# Shaping a minibinder for a DUF3110 protein

The target is a DUF3110 domain-containing protein from the Terrabacteria group: MSSPVPNLANNWQFTEIWVDPTSVPPYVLMLLGDDQNNFCIFDPTEDYKIVFACSSYEEARLWLLEDEYERVEGRLNVEQVA

The starting design is a 76-residue minibinder: QELSEEEKRERFRKAAEEFIKEELKKIEDEETRETVATILKAMFAIAEAKGPNISPEKVIEFLKEQLDKLLKWFKR

Backbone model:
Amino acid sequence: MSSPVPNLANNWQFTEIWVDPTSVPPYVLMLLGDDQNNFCIFDPTEDYKIVFACSSYEEARLWLLEDEYERVEGRLNVEQVA
Amino acid sequence: QELSEEEKRERFRKAAEEFIKEELKKIEDEETRETVATILKAMFAIAEAKGPNISPEKVIEFLKEQLDKLLKWFKR
Repeated sequence: MSSPVPNLANNWQFTEIWVDPTSVPPYVLMLLGDDQNNFCIFDPTEDYKIVFACSSYEEARLWLLEDEYERVEGRLNVEQVA
Repeated sequence: QELSEEEKRERFRKAAEEFIKEELKKIEDEETRETVATILKAMFAIAEAKGPNISPEKVIEFLKEQLDKLLKWFKR
């Protein structure tokens, strides 16, 4: 079974959940970062479409904040599950 | 005694499917249930992408905590 997730997932370091509470129901995007300073934001409800990609966490964070997203506290780190 | 990579992946998928099924039963609102299902599936897919040695139990532990926080957004 092949994975539908972005290619960055092969070397992922962490992932976060971000929520737009102004939508009904709230809309969710996910942020994924790898160990080489690659970051992407993708939409699981749209076949994991990548909506933004960049080379710094701050850039990804600002993109999400500008679109009304709020971070669900915590992140899944690969060290926690490996 | 050692499982093959495919057997490890199958165990992971079974654990993920059972966890998702049980958590979705607790959610009465259909739109919330659909969103949570999508998020949970995505988290397991990301975890599985790292390889067959990822612990489903540790992913589940994290997801239980995340789910509690996430559901507060749907009740705002």

Binder helix 2 lies across the target's strands, meeting Val28, Met30, Leu32 and Phe42. Helix 3 follows the target loop from Glu70 to Leu76, and the binder's connecting loop meets the target's C-terminal tail. All structures and binding effects here come from computation, not measurement. Each mutant is compared with the parent, the best design so far, and its mutations are kept only if it improves on that parent.

## The tail and the rim

A47V+K58Y changes Ala47 in helix 2, which grazes target Trp12, and Lys58 in helix 3, which rests on target Val81. The mutant is predicted to perform worse than the parent. Tyr58 shifts to target Gln80 and helix 2 loses contacts with target Met30 and Leu76, suggesting disturbed seating.

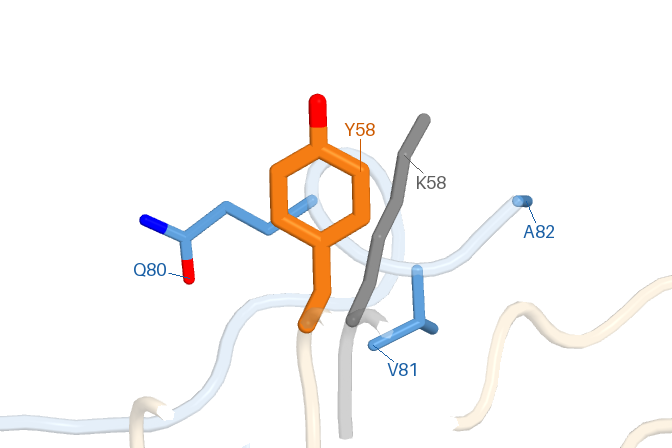
K58Y is shown with the old side chain gray, the new one orange, and target Gln80, Val81 and Ala82 blue. Throughout, dashed lines are the polar contacts of just the one model drawn; the description keeps to bonds found in a majority of the models.

A45I+F62L alters Ala45, at the fringe of the site, and Phe62, which lies against target Arg75 and Leu76. The pair has a neutral influence on modelled binding. Ile45 reaches target Pro4 and Val5, while Leu62 retains Leu76, so the ring seems dispensable.

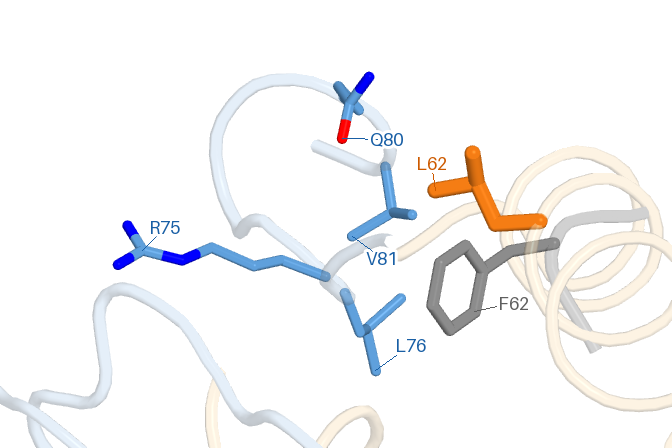
F62L is shown beside target Arg75, Leu76 and Gln80.

T38D+V59K replaces Thr38, against target Pro44 and Thr45, and Val59, against target Val81. Predicted binding drops sharply. Asp38 keeps its neighbors, but Lys59 leaves the tail and binder Met43 loses its packing. Either charge may be costly where close packing excludes water.

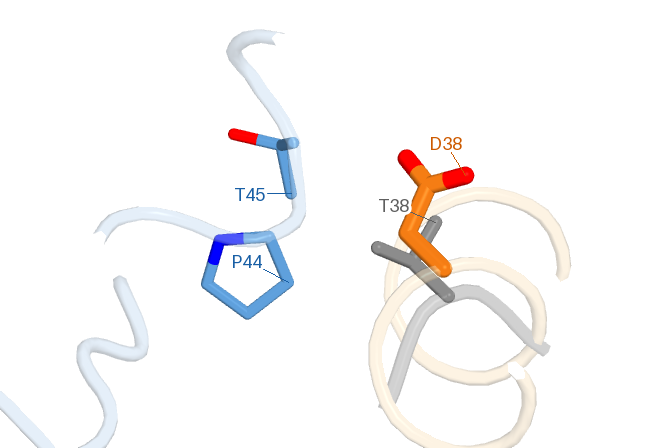
T38D is shown beside target Pro44 and Thr45.

K41R+F62S+F74V+R76V changes Phe62 again, along with Phe74, on target Pro26, and the peripheral Lys41 and Arg76. This mutant is computed to perform worse than the parent. Ser62 and Val74 only graze the target, so their combined loss of nonpolar surface is a plausible cause.

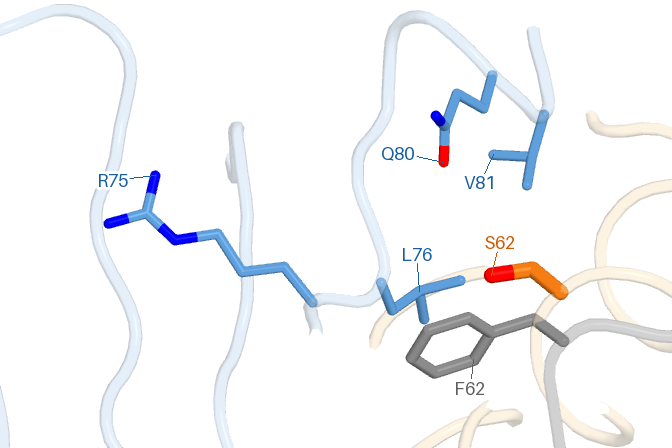
F62S is shown with target Arg75, Leu76 and Gln80.

## Around target Trp12

I46L+I54V alters Ile46, nestled among target Trp12, Leu32 and Phe42, and loop residue Ile54, on target Val81 and Ala82. The predicted influence on binding is neutral. Leu46 keeps the backbone hydrogen bond to target Trp12 and apparently fills the pocket comparably, while Val54 still touches Val81.

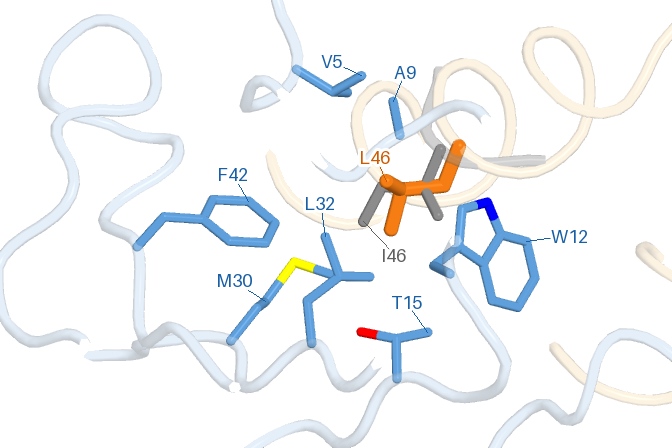
I46L is shown among target Val5, Trp12, Thr15 and Leu32.

I46Y+Q66D changes the same pocket residue and Gln66, which hydrogen-bonds to the backbone of target Glu73. Modelled binding falls steeply. Tyr46 extends to target Val5 and Pro6, binder Ala49 leaves target Ala9, and Asp66 loses the hydrogen bond. Crowding, repulsion from Glu73, or both could be responsible.

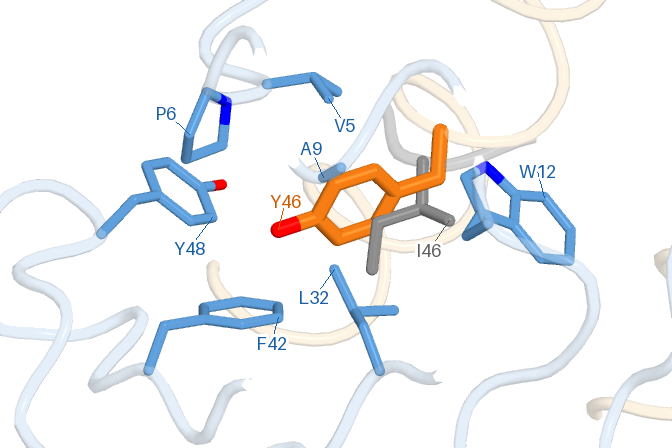
I46Y is shown among target Val5, Pro6, Trp12 and Phe42.

T35I+K50Y replaces Thr35, which skims target Val28, and Lys50, against target Trp12 and Val78. The mutant is predicted to outperform the parent and takes its place. Ile35 meets target Pro25 and Tyr50 adds target Ala82. Extra packing at either end of helix 2 may explain the gain.

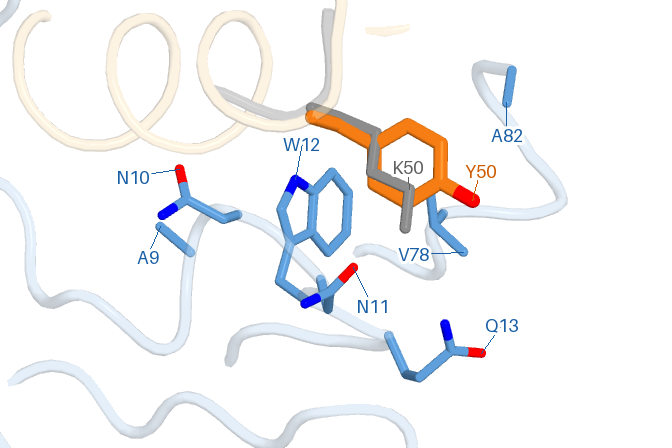
K50Y is shown near target Trp12, Val78 and Ala82.

## Helix 3 and the target's long loop

K69E+W73Y changes Lys69, on target Val72 and Glu73, and Trp73, on target Val19, Pro21, Glu70 and Val72. The pair favors predicted binding and is carried forward. Tyr73 keeps that packing and adds a hydrogen bond to Glu70. This may outweigh placing binder Glu69 beside the like-charged target Glu73.

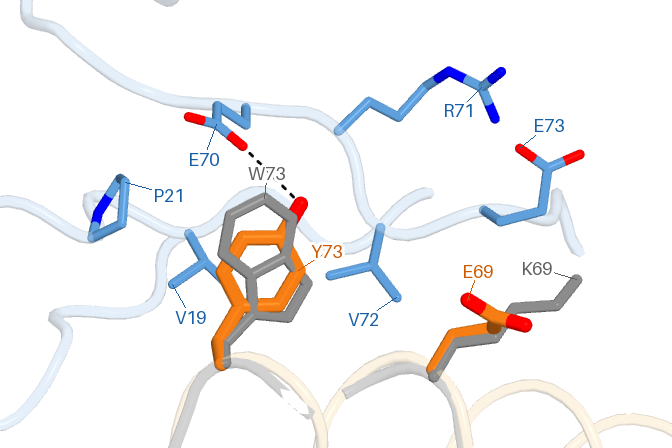
K69E+W73Y is shown with target Val19, Glu70, Val72 and Glu73.

I54A+V59A+L63I+Q66R alters Ile54 and Val59, both on the target's tail, Leu63, which lacks a stable contact, and Gln66, now touching target Ile17 and Gly74. Computed binding rises, making this mutant the parent. Ala54 largely releases target Val81, Ala59 retains it, and Ile63 reaches target Leu76. Arg66 lies along target Gly74 and Arg75 and hydrogen-bonds to the Glu73 backbone. A closer fit to this loop seems likely, though no single mutation can be credited.

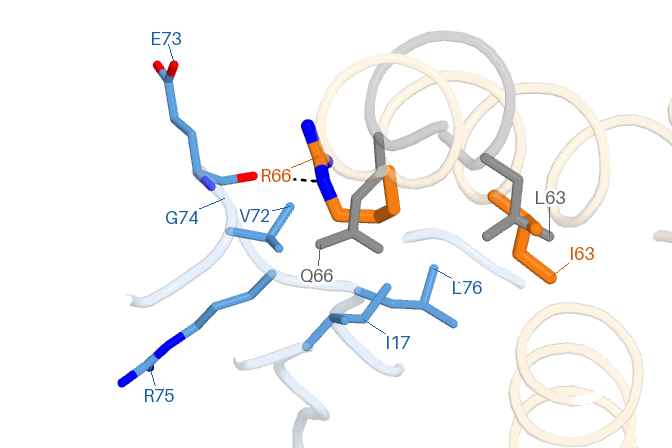
L63I+Q66R is shown along target Glu73, Gly74, Arg75 and Leu76.

I39V+F62A trims Ile39, on target Ile17, Val28 and Pro44, and Phe62, now on target Gln80. The mutant is expected to perform on par with the parent. Of those partners only Pro44 is lost, which may explain the tolerance.

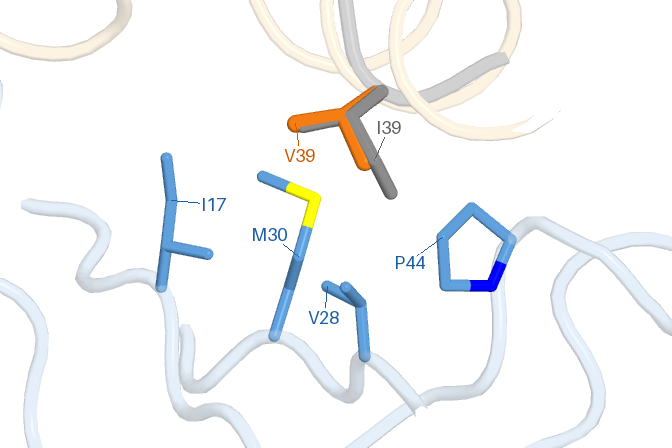
I39V is shown with target Ile17, Val28 and Pro44.

I35G+A47S+I63V+Y73M changes residues touching target Pro25, Val81, Leu76 and Glu70, respectively. Together they strongly disfavor modelled binding. Gly35 and Val63 lose contact, Ser47 makes little, and Met73 lacks the Glu70 hydrogen bond. These losses probably accumulate, and glycine may also loosen helix 2.

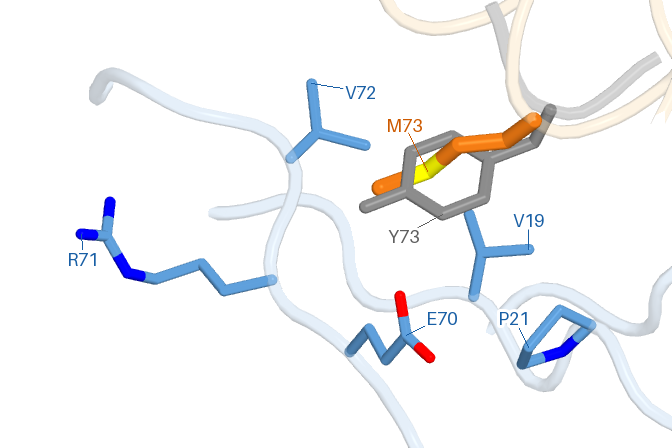
Y73M is shown beside target Val19, Glu70 and Val72.

## The strand face and its borders

A42Y+L70W enlarges Ala42, against target Met30, Pro44 and Tyr48, and Leu70, against target Val72. Predicted binding drops sharply. Both rings find additional partners, but binder Ile35, Thr38 and Ile39 each lose one, suggesting that the bulk displaces helix 2.

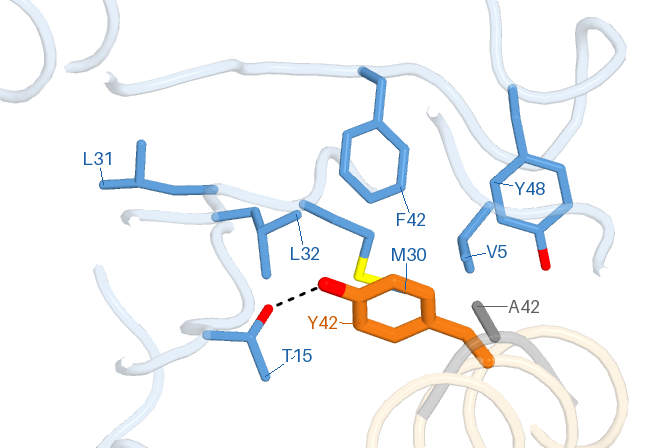
A42Y is shown among target Thr15, Met30, Phe42 and Tyr48.

Y50A+R66L replaces Tyr50, on target Val78, Val81 and Ala82, and Arg66, bonded to the target Glu73 backbone. The mutant is computed to match the parent. Ala50 settles on target Trp12 and Leu66 covers target Gly74 to Leu76, so new packing may offset the losses.

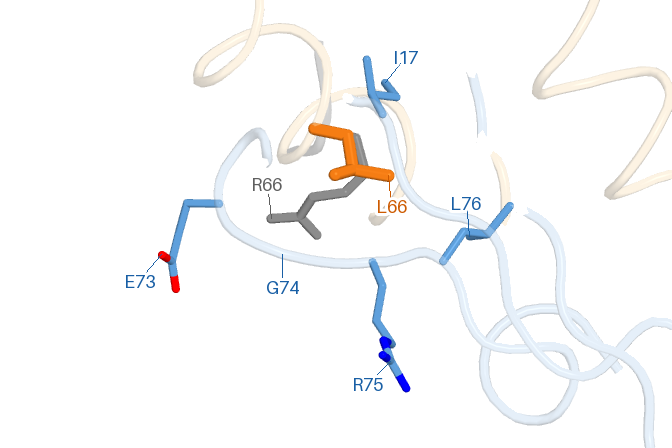
R66L is shown along target Gly74, Arg75 and Leu76.

A45G+R66K changes Ala45, which brushes target Ser3 and Val5, and the same Arg66. The pair disfavors predicted binding. Lys66 keeps only target Gly74, suggesting that positive charge alone is insufficient, although Gly45 could also weaken its helix.

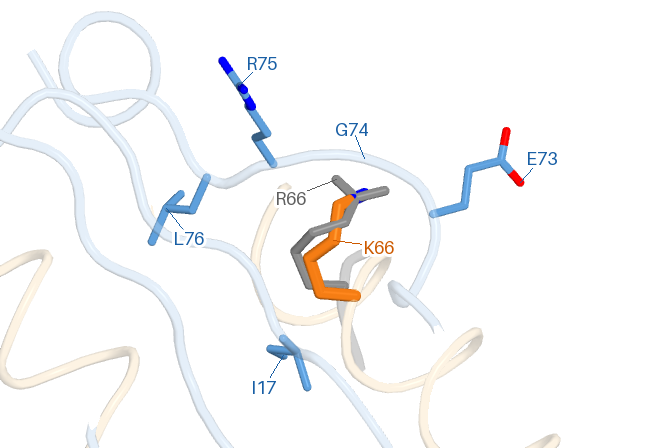
R66K is shown along target Glu73, Gly74 and Arg75.

E31Y+I46N alters Glu31, on target Pro25, and Ile46 in the target's Trp12 pocket. Computed binding falls steeply. Tyr31 makes no lasting contact, and Asn46 trades the pocket packing for a hydrogen bond to target Thr15, probably a poor exchange in such nonpolar surroundings.

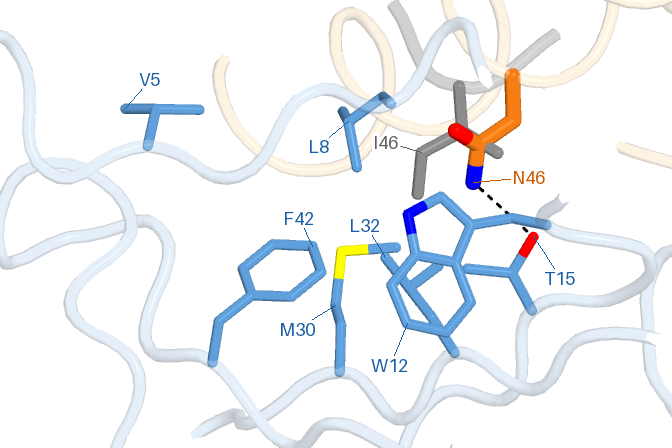
I46N is shown among target Trp12, Thr15, Leu32 and Phe42.

M43Q+Y50A replaces Met43, against target Thr15, Ile17, Met30 and Leu76, and Tyr50, on the target's tail. Predicted performance is on par with the parent. Ala50 again finds target Trp12, and Gln43 retains Ile17 and Met30, perhaps because glutamine approaches methionine in length.

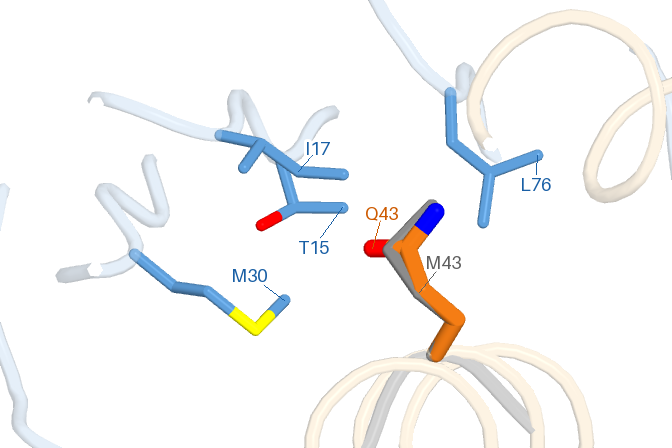
M43Q is shown with target Thr15, Ile17, Met30 and Leu76.

Y50K+E69K+L70I+K75E changes Tyr50 again, Glu69 on target Glu73, Leu70 on target Val72, and Lys75, which has no stable partner. The set strongly disfavors modelled binding. Lys69 forms a salt bridge with Glu73, but Lys50 keeps only target Val78, and binder Ile39 and Met43 lose some packing. The contacts do not fully explain so large a drop.

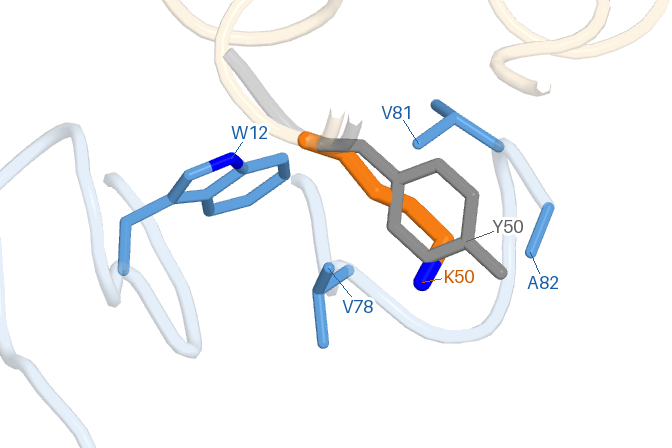
Y50K is shown near target Val78, Val81 and Ala82.

I46W+A49Y enlarges the pocket residue Ile46 and Ala49, which touches target Ala9. Predicted binding drops greatly. Trp46 loses target Trp12 and Phe42 and reaches toward Leu76 and Val78, while Tyr49 moves to target Asn10. Binder Ile39 and Met43 lose contacts, suggesting that the rings pry helix 2 out of place.

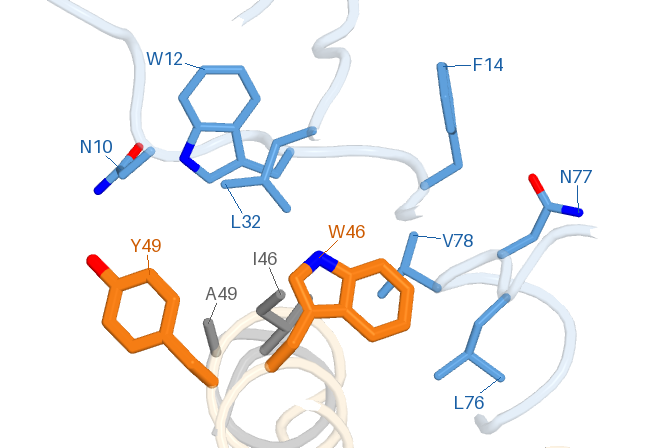
I46W+A49Y is shown with target Asn10, Trp12, Leu32 and Leu76.

## The whole interface

The best design carries T35I+K50Y+I54A+V59A+L63I+Q66R+K69E+W73Y and is predicted to bind far better than the start, with a confidently modelled interface.

Its sequence is: QELSEEEKRERFRKAAEEFIKEELKKIEDEETREIVATILKAMFAIAEAYGPNASPEKAIEFIKERLDELLKYFKR

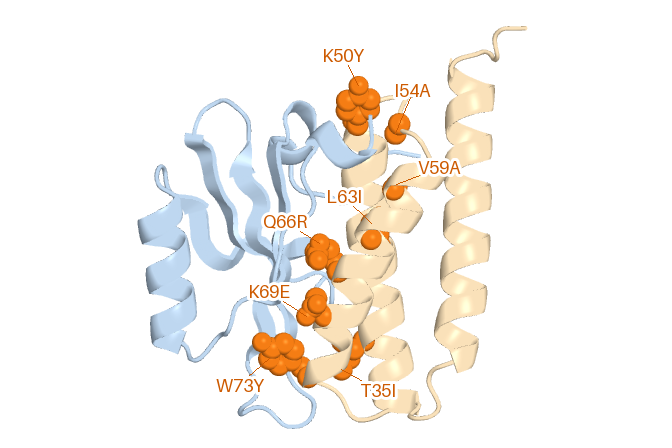
The final complex shows the target in pale blue, the binder in pale orange, and side chains that differ from the start as orange spheres.

Because mutations came in groups, individual preferences remain inferences. On binder helix 2, the predictions favor isoleucine or leucine at 46, a branched nonpolar residue at 39, and small residues at 42 and 49. Ile35 and Tyr50 help as a pair, though alanine can serve at 50. On helix 3, they favor Ile63 against target Leu76, Tyr73 bonded to target Glu70, and arginine or leucine at 66 lying along the target loop. Binder position 62 tolerates smaller nonpolar residues, and 43 tolerates glutamine.

The predictions argue against aromatic rings at binder positions 42, 46 and 49, asparagine at 46, aspartate at 38 or 66, lysine at 59, and glycine within helix 2. New contacts tend not to pay when they disturb that helix's fit against the target's strands.